A tyrosine on a helix lined with aspartates is the landmark of the site on this target, a ketosteroid isomerase-related protein from Actinomycetes.

Target sequence: MSKTVDDNTPLAGANSPFFRIIKEGLDGLADGEDYYDLLAEDVVFEYLITVPGYPRRVEGRQGIIDLYSDYGDYVTLRSADNLHVHHDPRTSTVVLEYEVHGTSAVTGRPYDNRFVSVVTIKDRKVTHWRDYLDPIAVFDAQGWPQDRSS

Starting minibinder, 74 residues: MSAEERLLKALKRYLEKGNVKFINPIIIGYILINFGAERLMEEFAEKMEEYLDKDPEKLREVAKEYVKKFKEQR

Backbone model:
Amino acid sequence: MSKTVDDNTPLAGANSPFFRIIKEGLDGLADGEDYYDLLAEDVVFEYLITVPGYPRRVEGRQGIIDLYSDYGDYVTLRSADNLHVHHDPRTSTVVLEYEVHGTSAVTGRPYDNRFVSVVTIKDRKVTHWRDYLDPIAVFDAQGWPQDRSS
Amino acid sequence: MSAEERLLKALKRYLEKGNVKFINPIIIGYILINFGAERLMEEFAEKMEEYLDKDPEKLREVAKEYVKKFKEQR
């Protein structure tokens, strides 16, 4: 799996709501025809607030491609909105606040999450991505542990 | 060892291999745990244990099978 995804690939494709809102937020600071194409080959991802079992760190663009390759089997994203952008050119850092909206493809429950992504850009590619998500949104969509104890 | 403990152990080993290619075993594994789907937890854990070391790429397709099984039980 080298690099190119079609325009309709869930999450990363050129037509995905996620790619669109990220591209809007980065405002031409990074080059790419899809989400994975925005990433440097040696990009580092950190998942600083996330759900149990999620990797805390992923190194390399290929690792991210692999991690999300079947995303659409689990979430159908309909839209993304509520973008707020904070750009610090001195550190080449863009902080993106945004929401995503969709449905769990497994449970049928609504999925409405909110993110802060701290993105570092060098040489027109994303080199670091530090991510904060709302775990409550994931549990609401995919189930809560306490639901089984009754 | 409970089905939940067995599956959590297998998911942890999958993550610790340092080459997690596909997130879908993680996602369905936690869904099964969160809904308390004990039979499916045990079955999926057995599949994880079977393929984890020798053919972890099969876990992508196994995970898809357990998504279907979970949806059918609902």

That tyrosine is the target's Tyr74. All structures and outcomes here come from computational predictions assessed at the interface, not from measurements. Each candidate is compared with the parent sequence, the best design up to that point. The first parent is the starting design, which has no reliable predicted position on the target.

## Candidate 1

Are E4D and I23R predicted to make this a better binder?

Result: No, it is about the same, and the parent sequence stays. The binder's Glu4 in helix 1 shortens but keeps its charge, while the hydrophobic Ile23 in helix 2 becomes a long, positive arginine. An added positive charge might seem suited to an acidic site, but neither version docks convincingly.

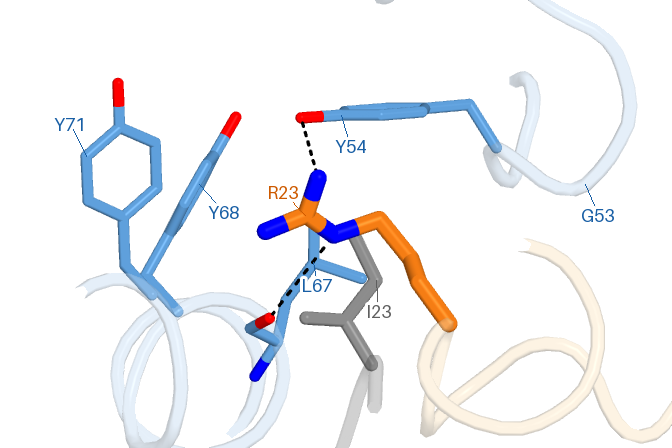
I23R, with the old side chain in gray, the new one in orange, and the target's Gly53, Tyr54, Leu67, Tyr68 and Tyr71 in blue. The close-ups each come from a single predicted structure, whose polar contacts are dashed; the discussion ignores those that don't recur across predictions.

## Candidate 2

Judge the K21Y, F35L and F70M variant: does predicted binding drop?

Result: Yes, it drops, and the substitutions are discarded. The binder's helix 2 trades a charge for a ring at position 21 and loses a ring at 35, while helix 4 loses one at 70. Without a dependable placement, no contact explains the decline.

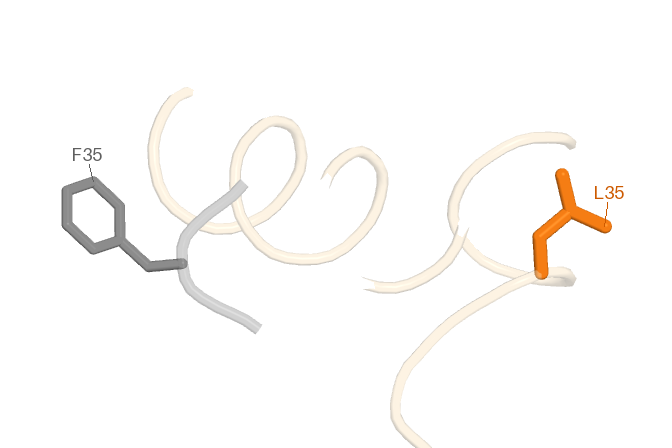
F35L, with the old binder laid onto the new pose and no target residue close enough to draw.

## Candidate 3

Good or bad for predicted binding: K64R?

Result: Bad, so the parent sequence stands. Position 64 in the binder's helix 4 stays positive, with a broad guanidinium group replacing an amine. Neither version settles on the target, leaving the cost of this conservative substitution unexplained.

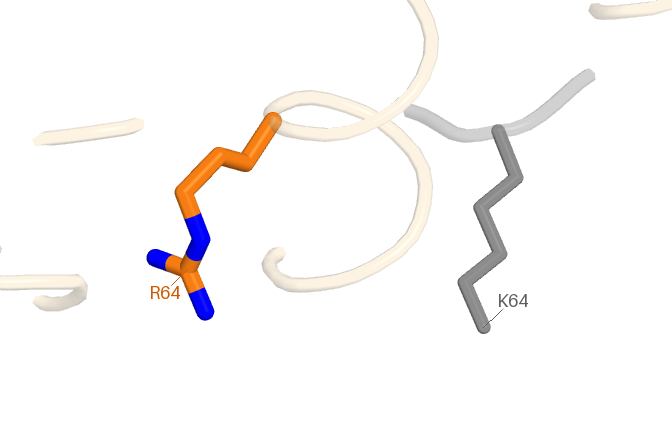
K64R, with the old binder superimposed on the new pose and no target residue within drawing range.

## Candidate 4

Do L15I and G36Q make a better binder in the model?

Result: No, a worse one, and neither is kept. Isoleucine moves a branch closer to the backbone in the binder's helix 1, and glutamine replaces a flexible loop glycine. Either could strain the fold, though there is no trustworthy interface to check that idea against.

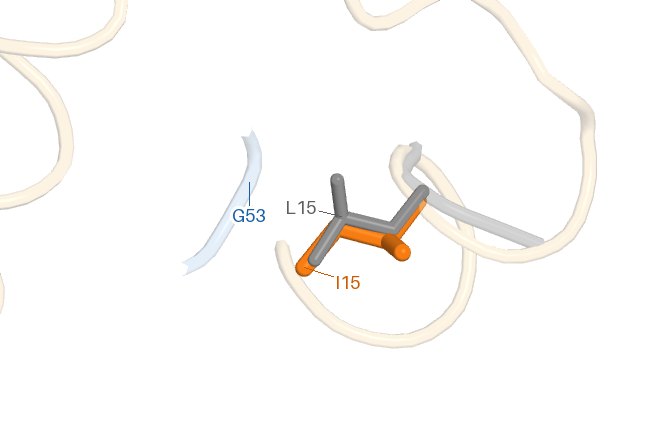
L15I near the target's Gly53, with the old binder laid onto the new pose.

## Candidate 5

Consider N24R with K64R: does computed binding fall?

Result: Yes, it falls, and the parent sequence is unchanged. The binder's small, neutral Asn24 in helix 2 becomes large and positive, and docking remains uncertain. Since K64R alone is already unfavorable in this parent, the loss cannot be assigned to N24R.

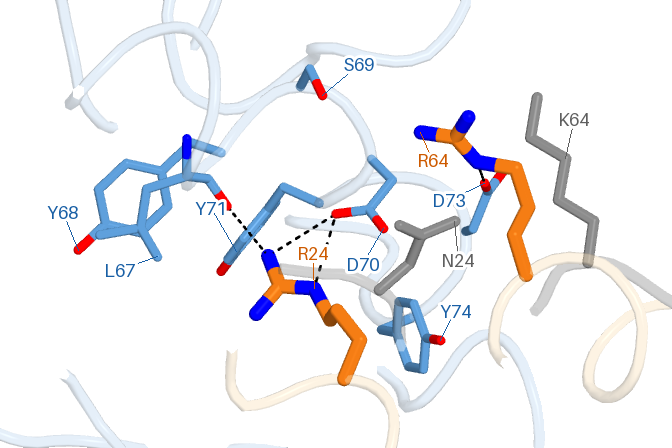
N24R and K64R beside a stretch of the target that includes Leu67, Asp70, Asp73 and Tyr74.

## Candidate 6

Is I31N good or bad for modelled binding?

Result: Bad, and the binder keeps Ile31. Asparagine removes hydrophobic surface from helix 2 and is less suited to a helix. Either effect could matter, but this is an inference from chemistry, since neither version has a reliable placement.

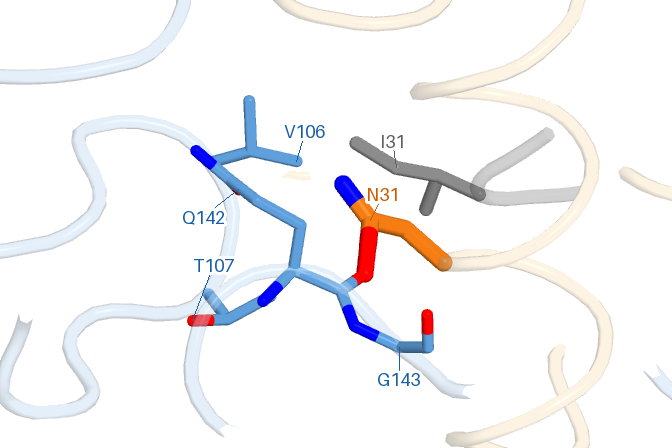
I31N with the target's Val106, Thr107, Gln142 and Gly143.

## Candidate 7

Are E4A and F35L expected to improve the binder?

Result: No, they make it worse and are dropped. The binder loses a negative charge in helix 1 and an aromatic ring in helix 2, still without docking clearly. F35L has now appeared in two weaker candidates, which hints that the ring is useful, although other substitutions accompany it both times.

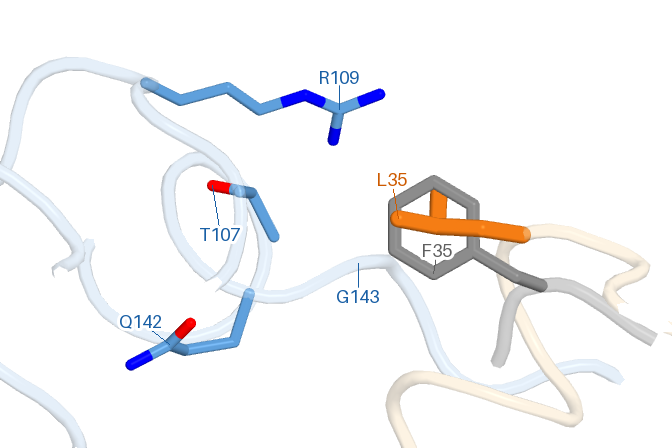
F35L with the target's Thr107, Arg109, Gln142 and Gly143.

## Candidate 8

Judge F22V with F70R: does predicted binding weaken?

Result: Yes, it weakens, and the parent sequence remains. The binder gives up phenylalanines in helices 2 and 4 for a small branched residue and a charged one. Lost hydrophobic packing is plausible, but the placement is too uncertain to show it.

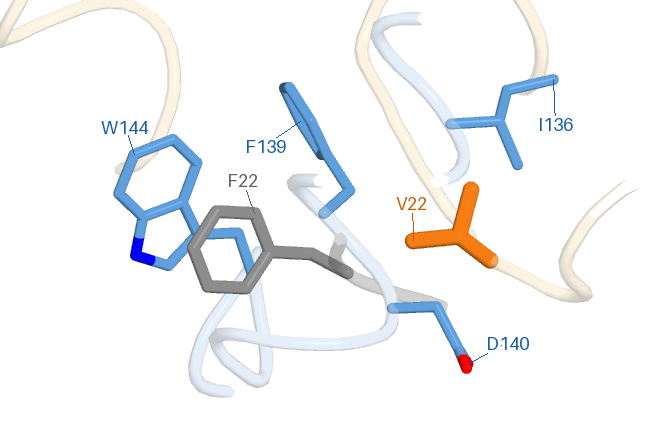
F22V with the target's Ile136, Phe139, Asp140 and Trp144, the old binder laid onto the new pose.

## Candidate 9

Good or bad for computed binding: I23H with V67A?

Result: Good, and this becomes the parent sequence. The binder now has a credible position on the target. Its His23 in helix 2 rests against the target's loop residue Tyr54, while its Ala67 in helix 4 grazes the target's Tyr74 and Val106.

Histidine offers a flat, polar ring to an aromatic neighbor, and the smaller alanine may let helix 4 approach more closely. The substitutions arrive together, so neither earns the credit alone.

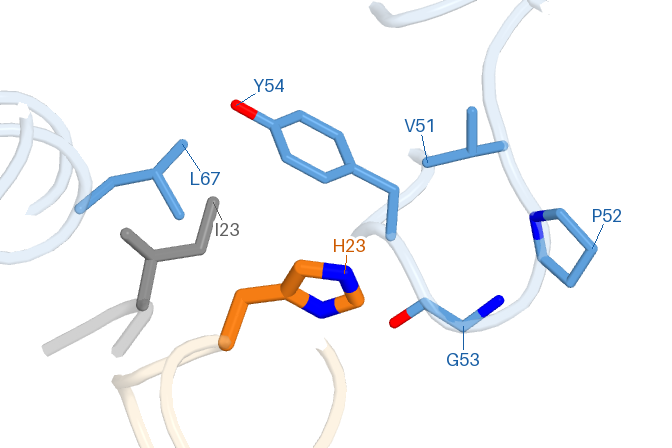
I23H with the target's Val51, Pro52, Gly53, Tyr54 and Leu67.

## Candidate 10

Do H23Q, F35A and R74Q give a better predicted binder?

Result: No, a far worse one, and all are rejected. In the parent, the binder's His23 lies against the target's Tyr54, and its Phe35 covers the target's Thr107, Arg109 and Gly143. The binder's terminal Arg74 only brushes the target's Thr107. After the substitutions, reliable docking disappears. Removing rings from both ends of helix 2 probably costs important packing, though the individual effects cannot be separated.

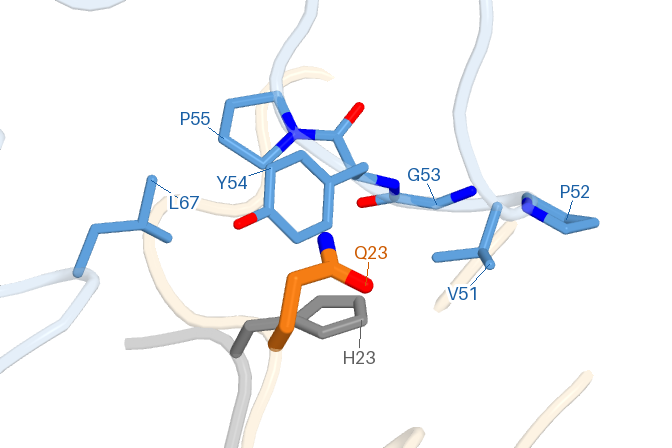
H23Q beside the target's Val51 to Pro55 loop and Leu67.

## Candidate 11

Take F22H, N24H and K71A together: does modelled binding drop?

Result: Yes, it drops steeply, and the parent sequence stays. In the parent, the binder's Asn24 hydrogen-bonds to the target's Asp70 and Tyr74 and nestles against that tyrosine. The binder's Phe22 meets the target's Asp66, and its Lys71 skims the target's Ala105 and Val106. The variant has no settled position. A histidine ring may fit poorly where the compact asparagine sits, but losing Phe22 could matter as much.

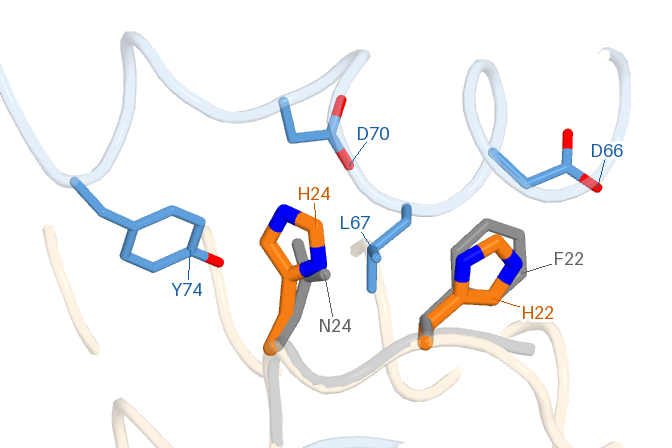
N24H and F22H with the target's Asp66, Leu67, Asp70 and Tyr74, the variant laid onto the parent's pose.

## Candidate 12

Are Y14L and M48L good or bad for predicted binding?

Result: Good, and both are carried forward. These positions, in the binder's helices 1 and 3, make no consistent target contact before or after. Leucine favors helices, so the pair may act through the binder's own fold.

The interface does shift. The binder's Val20, Ile28 and Lys64 gain packing against the target's Pro55, Val106 and Asp73, respectively. Meanwhile its Ile27 leaves the target's Tyr74, and its Asn24 loses the hydrogen bonds to the target's Asp70 and Tyr74, suggesting that those bonds are dispensable.

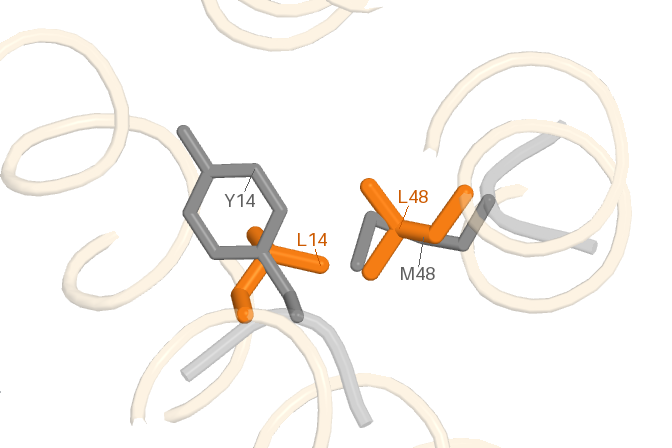
Y14L and M48L, with no target residue near enough to draw.

## Candidate 13

Is V20P predicted to make a better binder?

Result: Yes, a far better one, and it becomes the parent sequence. At the start of helix 2, the binder's Val20 touches the target's Pro55, Val58 and Leu67. Proline keeps the latter two and exchanges Pro55 for Gly63 and Asp66 on the target's helix. The binder's His23 also gains packing with the target's Gly53, and its Ala67 with the target's Tyr74.

Proline disrupts the middle of a helix but often suits its first turn. Here it may stiffen the backbone while fitting its compact ring into the space beside a target glycine.

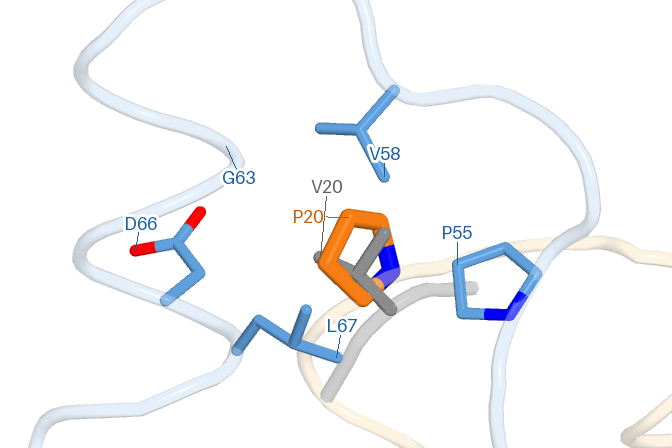
V20P with the target's Pro55, Val58, Gly63, Asp66 and Leu67.

## Candidate 14

Judge the H23F, F35R and R74N variant: does computed binding decline?

Result: Yes, sharply, and none is kept. Phenylalanine at binder position 23 preserves packing with the target's Gly53, Tyr54 and Leu67 and adds Val51, but it cannot make histidine's hydrogen bond to the Gly53 backbone.

The binder's Phe35 sits against the target's Thr107, Arg109, Gly143 and Asp147, whereas arginine only grazes Thr107, Gln142 and Gln146, perhaps repelled by Arg109. Replacing the binder's Arg74 removes its packing with the target's Thr107 and a hydrogen bond to that residue's backbone. Elsewhere, the binder's Pro20 loses the target's Gly63, and its Asn34 loses the target's Gly143 and a backbone hydrogen bond with Arg148. The losses are too widespread to blame on one substitution.

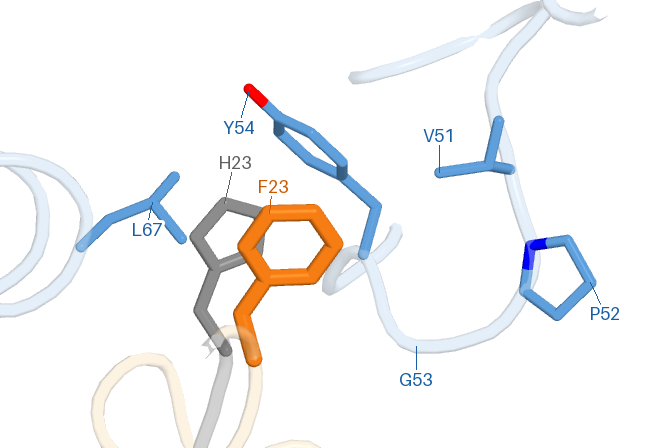
H23F with the target's Val51, Pro52, Gly53, Tyr54 and Leu67.

## Candidate 15

Good or bad for modelled binding: F22N?

Result: Very bad, and the binder keeps Phe22. In this background neither side chain holds a lasting target contact, so direct contacts do not explain the loss. However, the binder's His23 loses packing with the target's Gly53, and its Ala67 with the target's Tyr74. The phenyl ring may brace helix 2 within the binder, an inference consistent with the weaker candidates carrying valine or histidine here.

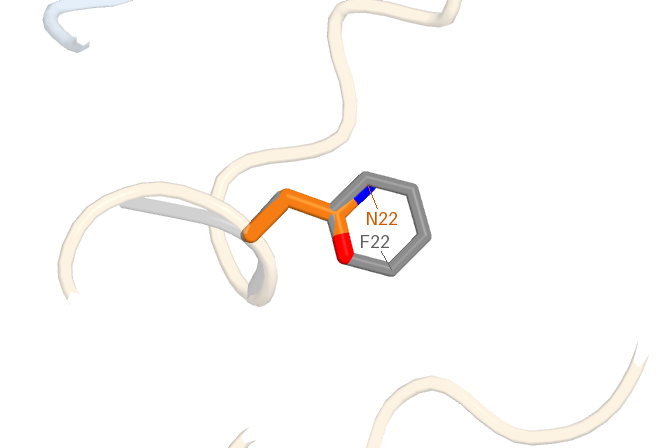
F22N, with no target residue within drawing range.

## Candidate 16

Do E4K, L15E and K64R make a better binder in the prediction?

Result: Yes, they do, and all are kept. In the binder's helix 1, Lys4 gives up glutamate's salt bridge to the target's Arg148 and only brushes Gln146 and Asp147. The binder's Glu15 rests against the target's Gly53, which leucine hardly reaches. Its Arg64 retains salt bridges to the target's Asp70 and Asp73, but loses packing with Asp70 and a backbone hydrogen bond to Tyr74.

Nearby, the binder's His23 leaves the target's Gly53 and hydrogen-bonds to Tyr74. Its Asn24 gains packing with the target's Asp70 and a hydrogen bond to that residue's backbone, while its Pro20 loses the target's Val58. The benefit may lie in this reseating of helix 2. K64R is unfavorable alone in the starting design, so it either depends on context or is carried by its companions.

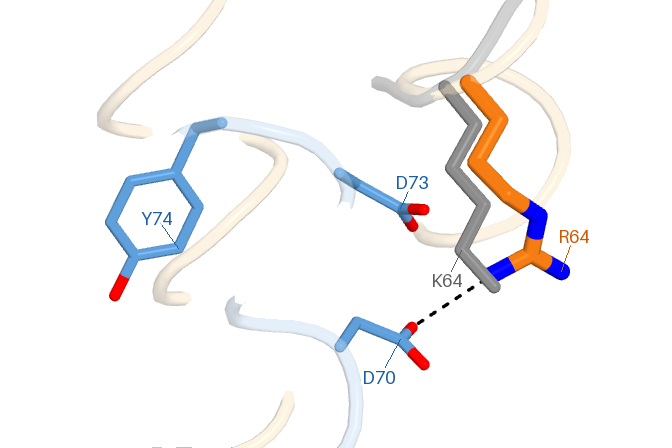
K64R with the target's Asp70, Asp73 and Tyr74.

## What the target wants

Candidate 16 is the best design overall, carrying E4K, Y14L, L15E, V20P, I23H, M48L, K64R and V67A. It is predicted to bind far better than the start, with a confidently modelled interface.

Final sequence: MSAKERLLKALKRLEEKGNPKFHNPIIIGYILINFGAERLMEEFAEKLEEYLDKDPEKLREVAREYAKKFKEQR

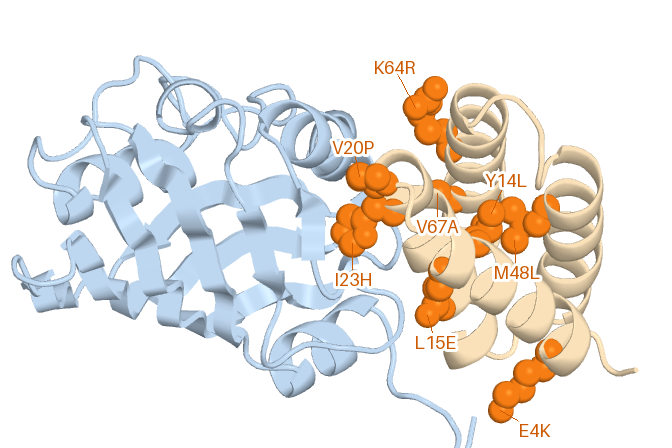
The whole final complex, with the target in pale blue, the binder in pale orange and the side chains that differ from the start as orange spheres.

The predictions favor a binder whose helix 2 carries most of the interface. Proline at position 20, against the target's Gly63, Asp66 and Leu67, is the clearest single gain. Binder position 23 appears to suit a ring that can also hydrogen-bond, reaching the target's Tyr54 and Tyr74, and position 24 a compact amide beside the target's Asp70. Farther along, the binder's hydrophobic Ile26, Ile27, Tyr30 and Ile31 cover target surface from the Pro52 to Tyr54 loop across to Val106. Its Asn34 bonds to the target's Gly143 backbone, and its aromatic Phe35 lies against the target's Thr107 and Arg109.

On helix 4, the favored design offers positive Arg60 and Arg64 to the target's acidic Asp70 and Asp73 patch, with a small Ala67 and a bulky Phe70 beside the target's Val106. Away from the interface, the predictions favor keeping the binder's Phe22 and the leucine pair at 14 and 48.

They disfavor asparagine at binder positions 22 and 31, each tested alone. Replacing the binder's Phe35 or Phe70, enlarging its Asn24, or exchanging its His23 for glutamine or phenylalanine also looks best avoided, though that evidence comes only from combined substitutions.